# Mutating a nanobody against ribosomal protein L7/L12

The target is a Bacillota sequence annotated as 50S ribosomal protein L7/L12: MKTGLEGALSMLGLARRGGRVVSGDRAVLAACKSGQAQVILLARDASENTRRRFREAAARAGVAVQEVGDKVRFGEALGQSPRAVVAVTHRGFAKAVVERLASQPAGRPGGGEESLESD

The starting binder is a 126-residue nanobody: QVQLVESGGGLVQAGDSLRLSCAASGRTFSNVGMGWFRQALGKEREFVAVIFRRDFIIYYTDSVKGRFTISRDNAKNTVYLQMNSLKPEDTAVYYCARARGLLIDESFKPEYYEYWGQGTQVTVSS

A model of the two together, with the target as the first chain:
Amino acid sequence: MKTGLEGALSMLGLARRGGRVVSGDRAVLAACKSGQAQVILLARDASENTRRRFREAAARAGVAVQEVGDKVRFGEALGQSPRAVVAVTHRGFAKAVVERLASQPAGRPGGGEESLESD
Amino acid sequence: QVQLVESGGGLVQAGDSLRLSCAASGRTFSNVGMGWFRQALGKEREFVAVIFRRDFIIYYTDSVKGRFTISRDNAKNTVYLQMNSLKPEDTAVYYCARARGLLIDESFKPEYYEYWGQGTQVTVSS
């Protein structure tokens, strides 16, 4: 089982093939409004305006946000062009993604990719 | 206005279990992260666990993984910390706290929490 960011991105790819991921601004906002979004991933290289927009949308919908990875890696995991924002729309897949992210070392899950050594 | 009241602390032996409760009043906590922190004598307050509205979004500090379980009961507006296999190193005042929002990345930091309980003492003797 892969862990950390790489494991989470692999799980996103699996969730995408299962129809349980939406990506891009319009689709993620719709998933928040409809109550389908279970967790939101925001690329760390997304613009500040994009990050603020989705933090606010998530707050209105009661959906937790993880700022992690980057647009290119999100796109590659989904077989798509770079994506600033992704929502997982299925509880089981959302849990699996979050669990893999939680295996990152140190107490800053939103930091850059690092080895499993302590900071 | 939110008030948080911890209960369930006490003196126990190493290896015992204890269940802490955090009752929230005022607004519901279902829209934000709810966390447990602890502070041992002479040390800074440290992160223990957090649970979000989606109750599968849960994080633990490494030293408690596999031994502690955070959970929530939205109907009772209460968060729990089940502490199994307690060790003397777990001795601390345990605080319940309510985060200002839903940013997972900030939920490990005491500064992200705007409401705090008064704490409940857990003492684990060998």
């Amino acid at each position: 089982m892969k862990t950390g960011l790489e494991g989470a991105l692999s799980m996103l790819g699996l969730a995408r093939r299962g129809g349980r991921v939406v990506s891009g601004d319009r689709a993620v906002l719709a998933a928040c409004k409809s109550g389908q979004a279970q967790v939101i991933l925001l690329a760390r290289d997304a613009s500040e305006n994009t990050r603020r927009r989705f933090r606010e949308a998530a707050a209105r919908a009661g959906v937790a946000v993880q700022e992690v990875g980057d647009k290119v890696r999100f796109g590659e995991a989904l077989g798509q062009s770079p994506r600033a924002v992704v929502a997982v729309t299925h509880r089981g897949f959302a849990k699996a993604v979050v669990e893999r992210l939680a295996s990152q070392p140190a107490g800053r899950p939103g930091g850059g990719e690092e080895s499993l050594e302590s900071d | 206005q939110v008030q948080l009241v911890e209960s369930g602390g006490g003196l126990v032996q190493a290896g015992d279990s204890l269940r802490l409760s955090c009752a929230a009043s005022g607004r519901t906590f279902s829209n934000v992260g709810m966390g447990w922190f602890r502070q041992a004598l002479g040390k800074e307050r440290e992160f223990v666990a957090v649970i979000f509205r989606r109750d599968f979004i849960i994080y633990y500090t490494d030293s408690v993984k596999g031994r502690f379980t955070i959970s929530r009961d939205n109907a009772k507006n209460t968060v729990y910390l089940q502490m199994n296999s307690l060790k003397p190193e777990d001795t601390a005042v345990y605080y319940c706290a309510r985060a200002r929002g839903l940013l997972i990345d900030e939920s490990f930091k005491p500064e992200y929490y705007e409401y705090w309980g008064q704490g409940t003492q857990v003492t684990v003797s060998s």

Every structure and binding outcome here is computed, and none comes from an assay. Numbering is sequential along each chain, with no antibody scheme.

The site centres on the target's Val65–Glu67 strand, the Gly62–Ala64 loop leading into it, and the neighbouring helices. Initially, the binder's CDR3 loop lies along that strand, with Leu102 and Ile104 making backbone hydrogen bonds to target Val65. CDR2 covers the adjoining surface around target Gln38, Arg91 and Val98. Each trial mutates the best design so far, called the template.

## Trial 1: Ile104Leu

Ile104Leu is predicted to weaken binding to the target. In the template, Ile104 rests against target Ala64, Val65 and Gln66 while pairing with the Val65 backbone. Leucine yields no reliable model of the complex, so there are no new contacts to inspect. Moving the branch point outward may suit this strand-like segment less well. Ile104 stays.

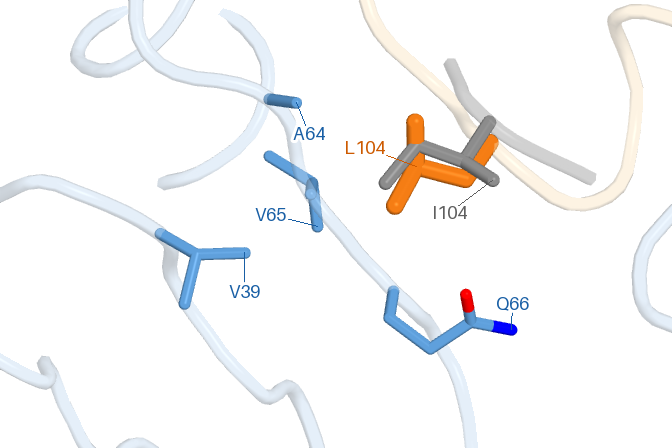
Ile104Leu beside target Ala64, Val65 and Gln66, with the old side chain gray, the new one orange and target residues blue. These views use one predicted model apiece and draw its polar contacts as dashes; the text counts only contacts that most of the models share.

## Trial 2: Leu102Ala

Our model estimates that Leu102Ala greatly boosts binding. Leucine lies across target Gly62, Val63 and Ala64, whereas alanine meets Ala58 and Ala59 on the target helix, keeping the backbone bond to Val65.

The binder shifts, bringing its Val32 onto target Ala59. It gives up hydrogen bonds from Arg53 and Asp105 to the target backbone, plus Tyr59's contact with target Val98. The smaller side chain probably allows a closer fit that outweighs those losses. This variant becomes the template.

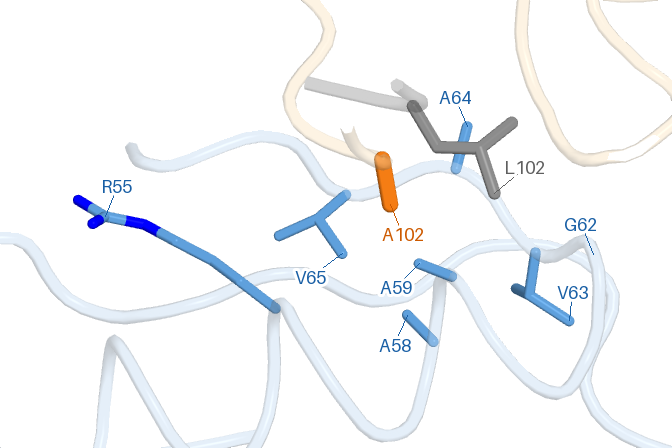
Leu102Ala with target Ala58, Ala59 and Gly62 through Val65.

## Trial 3: Ile104Val

With Ile104Val, the binder is predicted to bind more weakly than the template. Valine keeps the backbone bond to target Val65 and still touches Gln66, but loses the packing against Ala64 and Val65. As the binder moves, its Tyr59 replaces Asp105 as hydrogen-bond partner to target Gln66. Valine shares isoleucine's beta branch, so the extra carbon appears to matter too. Ile104 is retained.

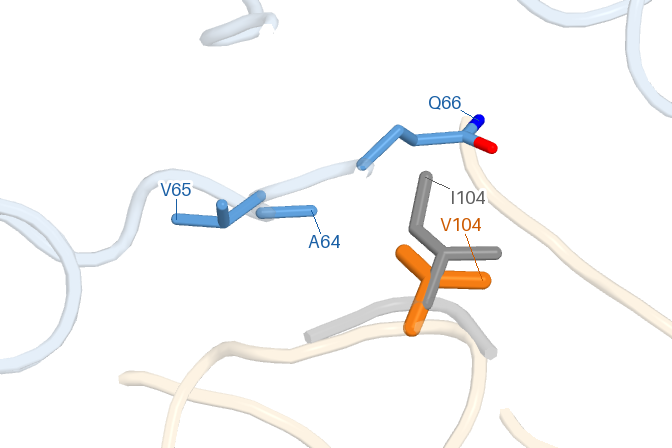
Ile104Val next to target Ala64, Val65 and Gln66.

## Trial 4: Asp55Leu

The change is Asp55Leu, and the predicted effect is a looser hold on the target. Binder Asp55 forms a salt bridge with target Arg91, while leucine finds no lasting partner. The likely cost is trading a charge pair for a hydrophobic group with nothing to cover it. The template keeps Asp55.

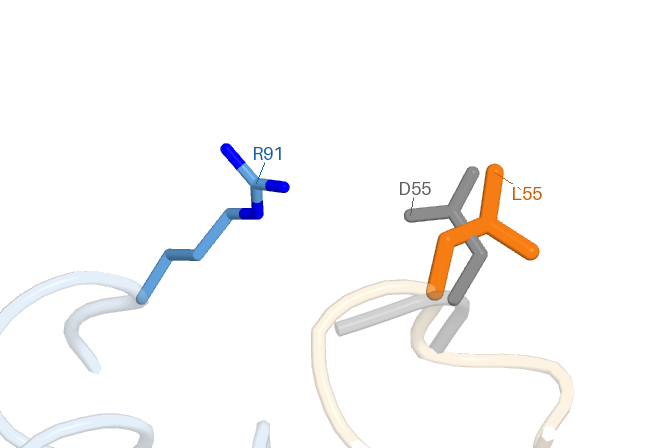
Asp55Leu and target Arg91.

## Trial 5: Phe52Leu

Phe52Leu in the binder is expected to lower affinity sharply. The phenyl ring sits against target Ala64, which leucine only grazes. In the rearranged complex, binder Arg54 loses target Ala37 and Gln38, while binder Arg53 leaves Gly62 for Ala37 and Val63. A broad ring may be needed to reach the small alanine and position CDR2, so Phe52 stays.

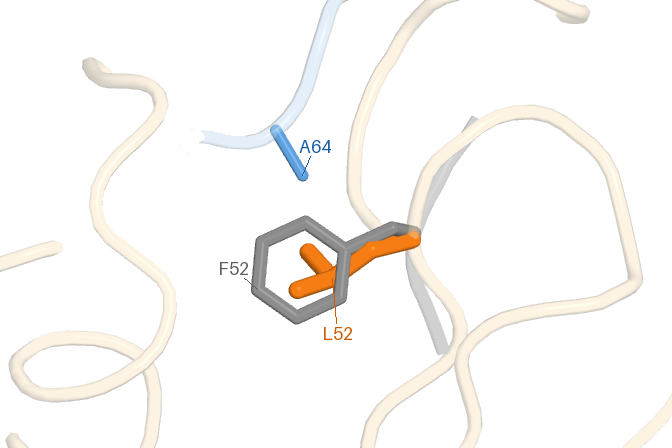
Phe52Leu beside target Ala64.

## Trial 6: Ala102Met

The Ala102Met variant is modelled as a much weaker binder than the template. Methionine keeps alanine's contacts and adds target Gly62, Val63 and Ala64, the patch leucine once covered. The binder shifts, gaining contacts through Asn31 but separating Val32 from target Ala59 and Arg53 from target Gly62. The longer side chain touches more, yet probably obstructs the fit that alanine permits. Alanine stays.

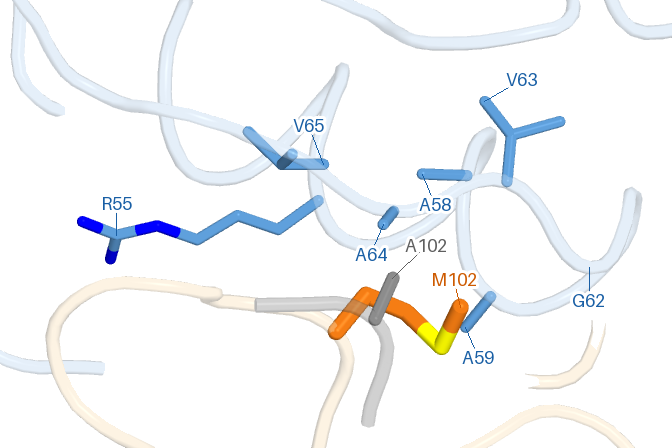
Ala102Met with target Ala58, Ala59 and Gly62 through Val65.

## Trial 7: Phe56Tyr and Ile57Leu

Together, Phe56Tyr and Ile57Leu weaken predicted binding considerably. Like phenylalanine, Tyr56 lies against target Arg91, Ala94 and Lys95, but it swaps packing on Gln38 for a hydrogen bond to that residue's backbone. Leu57 preserves the contact with target Val98.

Elsewhere, binder Arg54 slips off the target's Gln38 and Ile104 off its Gln66. These conservative mutations seem to disturb the wider fit, though their effects cannot be separated here. Neither is kept.

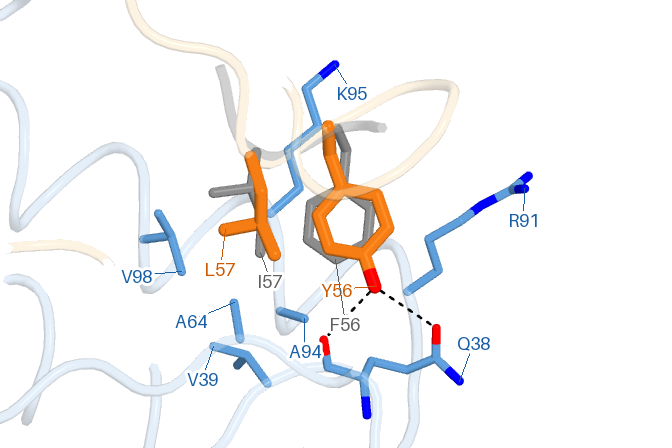
Phe56Tyr and Ile57Leu among target Gln38, Arg91, Ala94, Lys95 and Val98.

## Trial 8: Arg54Tyr and Ile57Asp

Our model estimates that Arg54Tyr with Ile57Asp greatly diminishes binding. In the template, Arg54 hydrogen-bonds to the backbone of target Gly35 and Ala37 and leans on Gln38, while Ile57 meets target Val98. The variant cannot be placed with confidence. Putting a carboxylate against a hydrophobic surface is a plausible penalty, but the tyrosine could also contribute. Both are dropped.

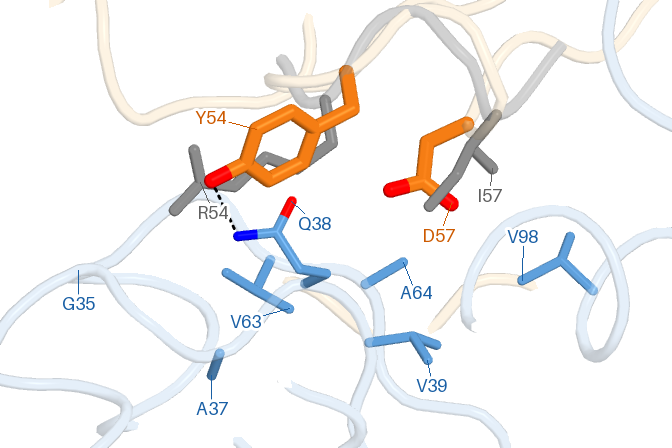
Arg54Tyr and Ile57Asp with target Gly35, Ala37, Gln38 and Val98.

## Trial 9: Phe52Tyr and Phe108Trp

Carrying Phe52Tyr and Phe108Trp, the binder is computed to bind far more weakly than the template. Beforehand, Phe52 contacts target Ala64 and Phe108 contacts target Pro105. Afterward, no dependable bound arrangement emerges. Either the added hydroxyl or the larger indole might fit poorly, but there are no contacts to settle it. Both phenylalanines stay.

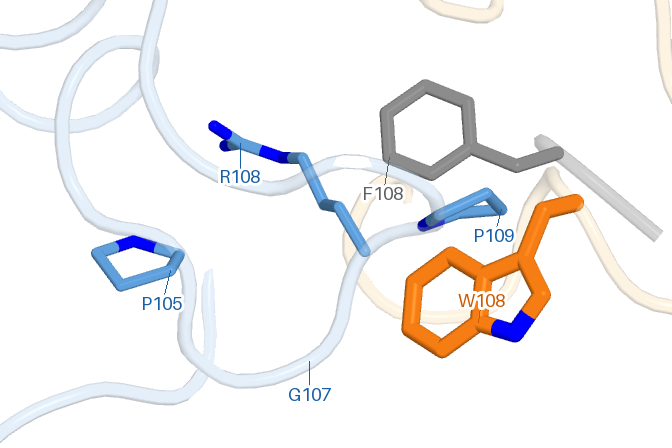
Phe108Trp near target Pro105, Gly107, Arg108 and Pro109.

## Trial 10: Arg54Lys and Asp105Ser

The changes are Arg54Lys and Asp105Ser, and the predicted hold on the target is tighter. Lys54 still leans on target Gln38 but lacks arginine's hydrogen bonds to Gly35 and Ala37. Ser105 gives up aspartate's bond to target Gln66 and has no consistent partner.

Meanwhile, the binder resettles so that Asn31 in CDR1 hydrogen-bonds to the backbone of target Arg60 and touches Gly62. Releasing some polar contacts may permit a better overall placement, although neither mutation can be credited alone. Both enter the template.

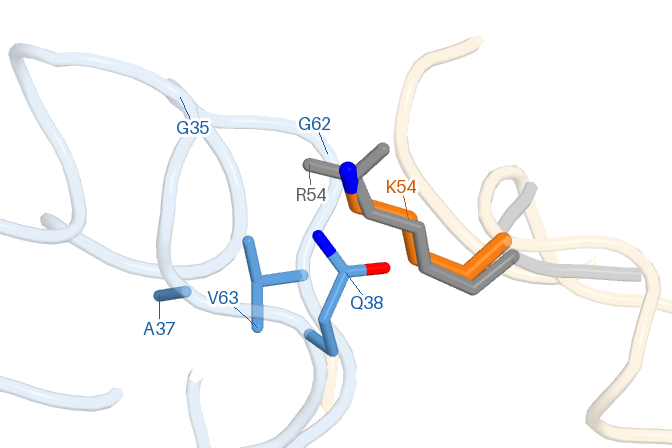
Arg54Lys beside target Gly35, Ala37 and Gln38.

## Trial 11: Arg53Ser and Ser105Glu

Arg53Ser and Ser105Glu together are expected to lower affinity. Ser53 maintains arginine's contact with target Gly62, and Glu105, replacing an unengaged serine, only brushes target Arg44 and Glu67. The binder moves and Asn31 loses both of its new contacts. That loss may explain the result, whichever mutation causes it. The template is unchanged.

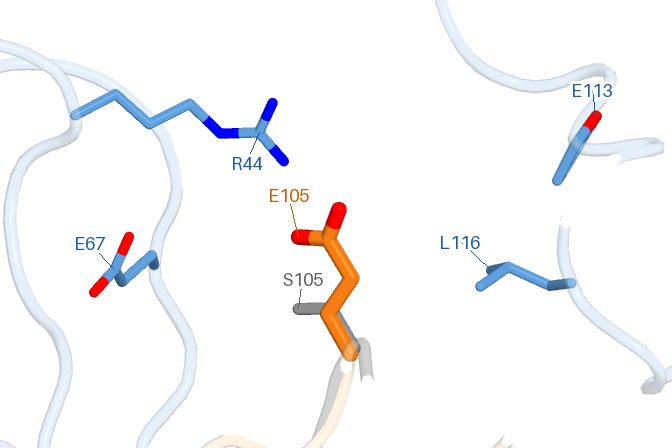
Ser105Glu with target Arg44, Glu67, Glu113 and Leu116.

## Trial 12: Ile57Leu

The Ile57Leu variant is predicted to be a far weaker binder than the template. Ile57 now sits against target Val39, and with leucine the binder's placement becomes uncertain. Because the two residues are isomers, shape or backbone preference is the likely issue. This mutation could also account for the trial 7 result, though that template differs. Ile57 stays.

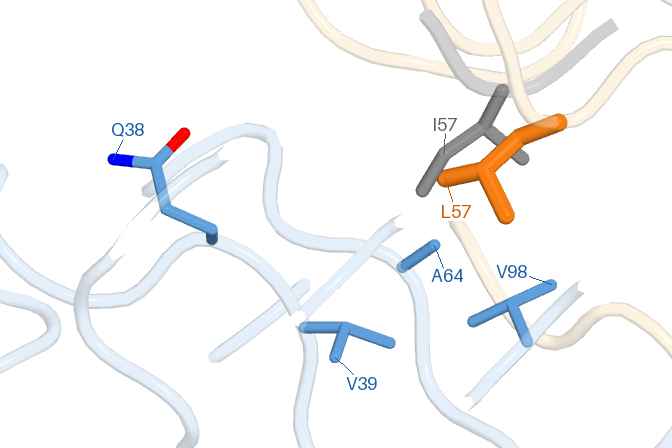
Ile57Leu among target Gln38, Val39, Ala64 and Val98.

## Trial 13: Tyr59Trp

Tyr59Trp weakens modelled binding to the target. Tyrosine only skims the target's Val98 and Ala102, whereas tryptophan packs against both, and a shift brings binder Ile104 onto Val98 as well. These gains do not explain the outcome, a reminder that extra hydrophobic contact need not improve a design. Tyr59 is retained.

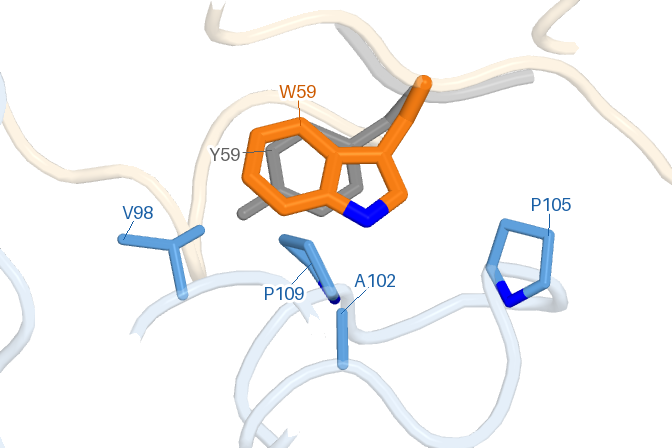
Tyr59Trp near target Val98, Ala102, Pro105 and Pro109.

## Trial 14: Leu103Tyr

Our model estimates that Leu103Tyr diminishes binding. Leucine contacts target Arg55, Val65 and Glu67. Tyrosine keeps these, reaches target Leu42 and hydrogen-bonds to the Arg51 backbone, while binder Glu106 gains a salt bridge to target Arg55. The contacts offer no clear reason for the decline, though accommodating a larger, more polar group may carry a cost. Leu103 stays.

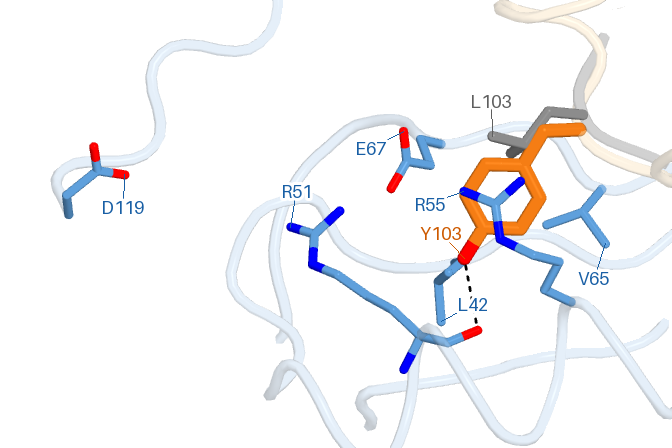
Leu103Tyr with target Leu42, Arg51, Arg55, Val65 and Glu67.

## Trial 15: Phe56Tyr and Ser105Arg

With Phe56Tyr and Ser105Arg, the binder is predicted to bind much more weakly than the template. Tyr56 again exchanges packing on target Gln38 for a hydrogen bond, keeping the ring's other contacts. Arg105 adds little over serine, just reaching target Gln66 and Glu67. Tyr56 appears in trial 7 too, which makes it a suspect, but neither trial isolates it. Both mutations are discarded.

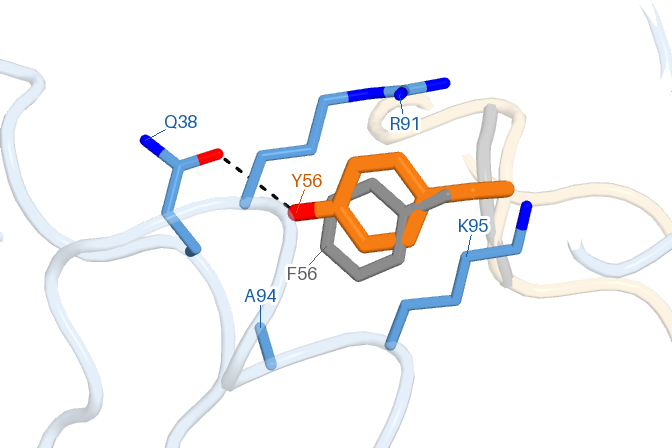
Phe56Tyr among target Gln38, Arg91, Ala94 and Lys95.

## Trial 16: Ala102Gln

The change is Ala102Gln, and the computed hold on the target is far looser. Glutamine keeps the backbone bond to target Val65 but leaves Ala58 and Ala59 for the Gly62–Ala64 loop, hydrogen-bonding to the Gly62 backbone. Binder Val32 loses target Ala59, and Phe56 loses target Gln38. Polar glutamine thus trails alanine just as leucine and methionine do, which points to size as the problem. Alanine is kept.

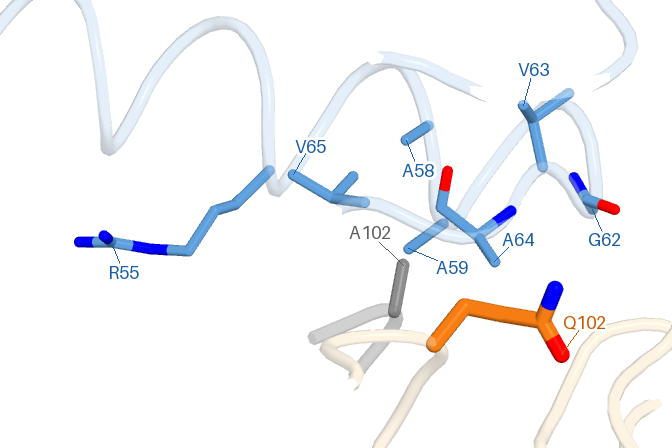
Ala102Gln with target Ala58, Ala59 and Gly62 through Val65.

## Trial 17: Arg53Tyr and Leu103Pro

Arg53Tyr and Leu103Pro in the binder are expected to lower affinity greatly. In the template, Arg53 touches target Gly62 and Leu103 lies against target Arg55, Val65 and Glu67. The variant gives no trustworthy complex. Proline could distort the backbone between the two residues that pair with target Val65, though an effect of Tyr53 cannot be excluded. Neither mutation is carried forward.

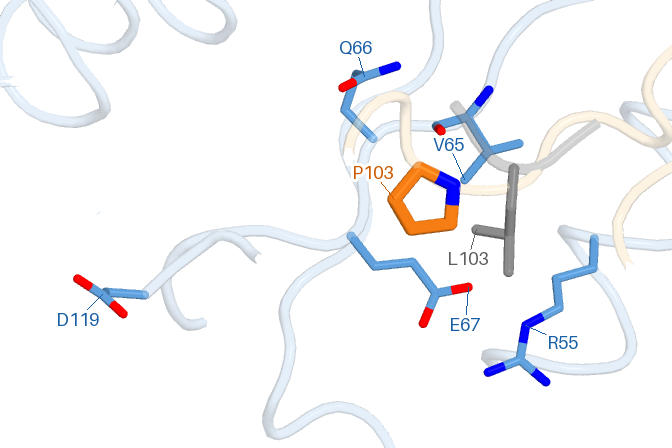
Leu103Pro beside target Arg55, Val65, Gln66 and Glu67.

## What this target wants from a binder

The best design is the trial 10 template, carrying Arg54Lys, Leu102Ala and Asp105Ser: QVQLVESGGGLVQAGDSLRLSCAASGRTFSNVGMGWFRQALGKEREFVAVIFRKDFIIYYTDSVKGRFTISRDNAKNTVYLQMNSLKPEDTAVYYCARARGALISESFKPEYYEYWGQGTQVTVSS

It is predicted to bind far better than the starting nanobody, and its interface is modelled with confidence.

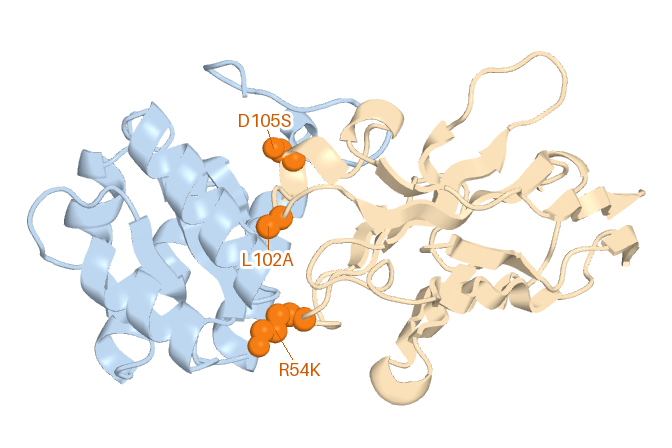
The final complex, with the target pale blue, the binder pale orange and the mutated side chains Lys54, Ala102 and Ser105 as orange spheres.

In CDR3, the predictions favor backbone pairing with target Val65 through binder positions 102 and 104. Position 102 does best small, with alanine facing target Ala58 and Ala59. Leucine is preferred at 103, and isoleucine beats both leucine and valine at 104.

In CDR2, they favor Phe52 over target Ala64, an acidic Asp55 opposite target Arg91, and beta-branched Ile57 against target Val39. Binder Phe56 spans target Gln38, Arg91, Ala94 and Lys95. Lys54 and Ser105 are supported only as a pair. The binder's Asn31 and Val32 extend the interface around target Ala59, Arg60 and Gly62, while its Phe47 and Phe108 meet target Pro109.

The predictions argue against bulk at binder position 102, larger aromatics at 59 or 103, removing the ring at 52 or the charge at 55, and treating leucine as interchangeable with isoleucine. On this surface, they appear to reward a close overall fit more than additional contacts.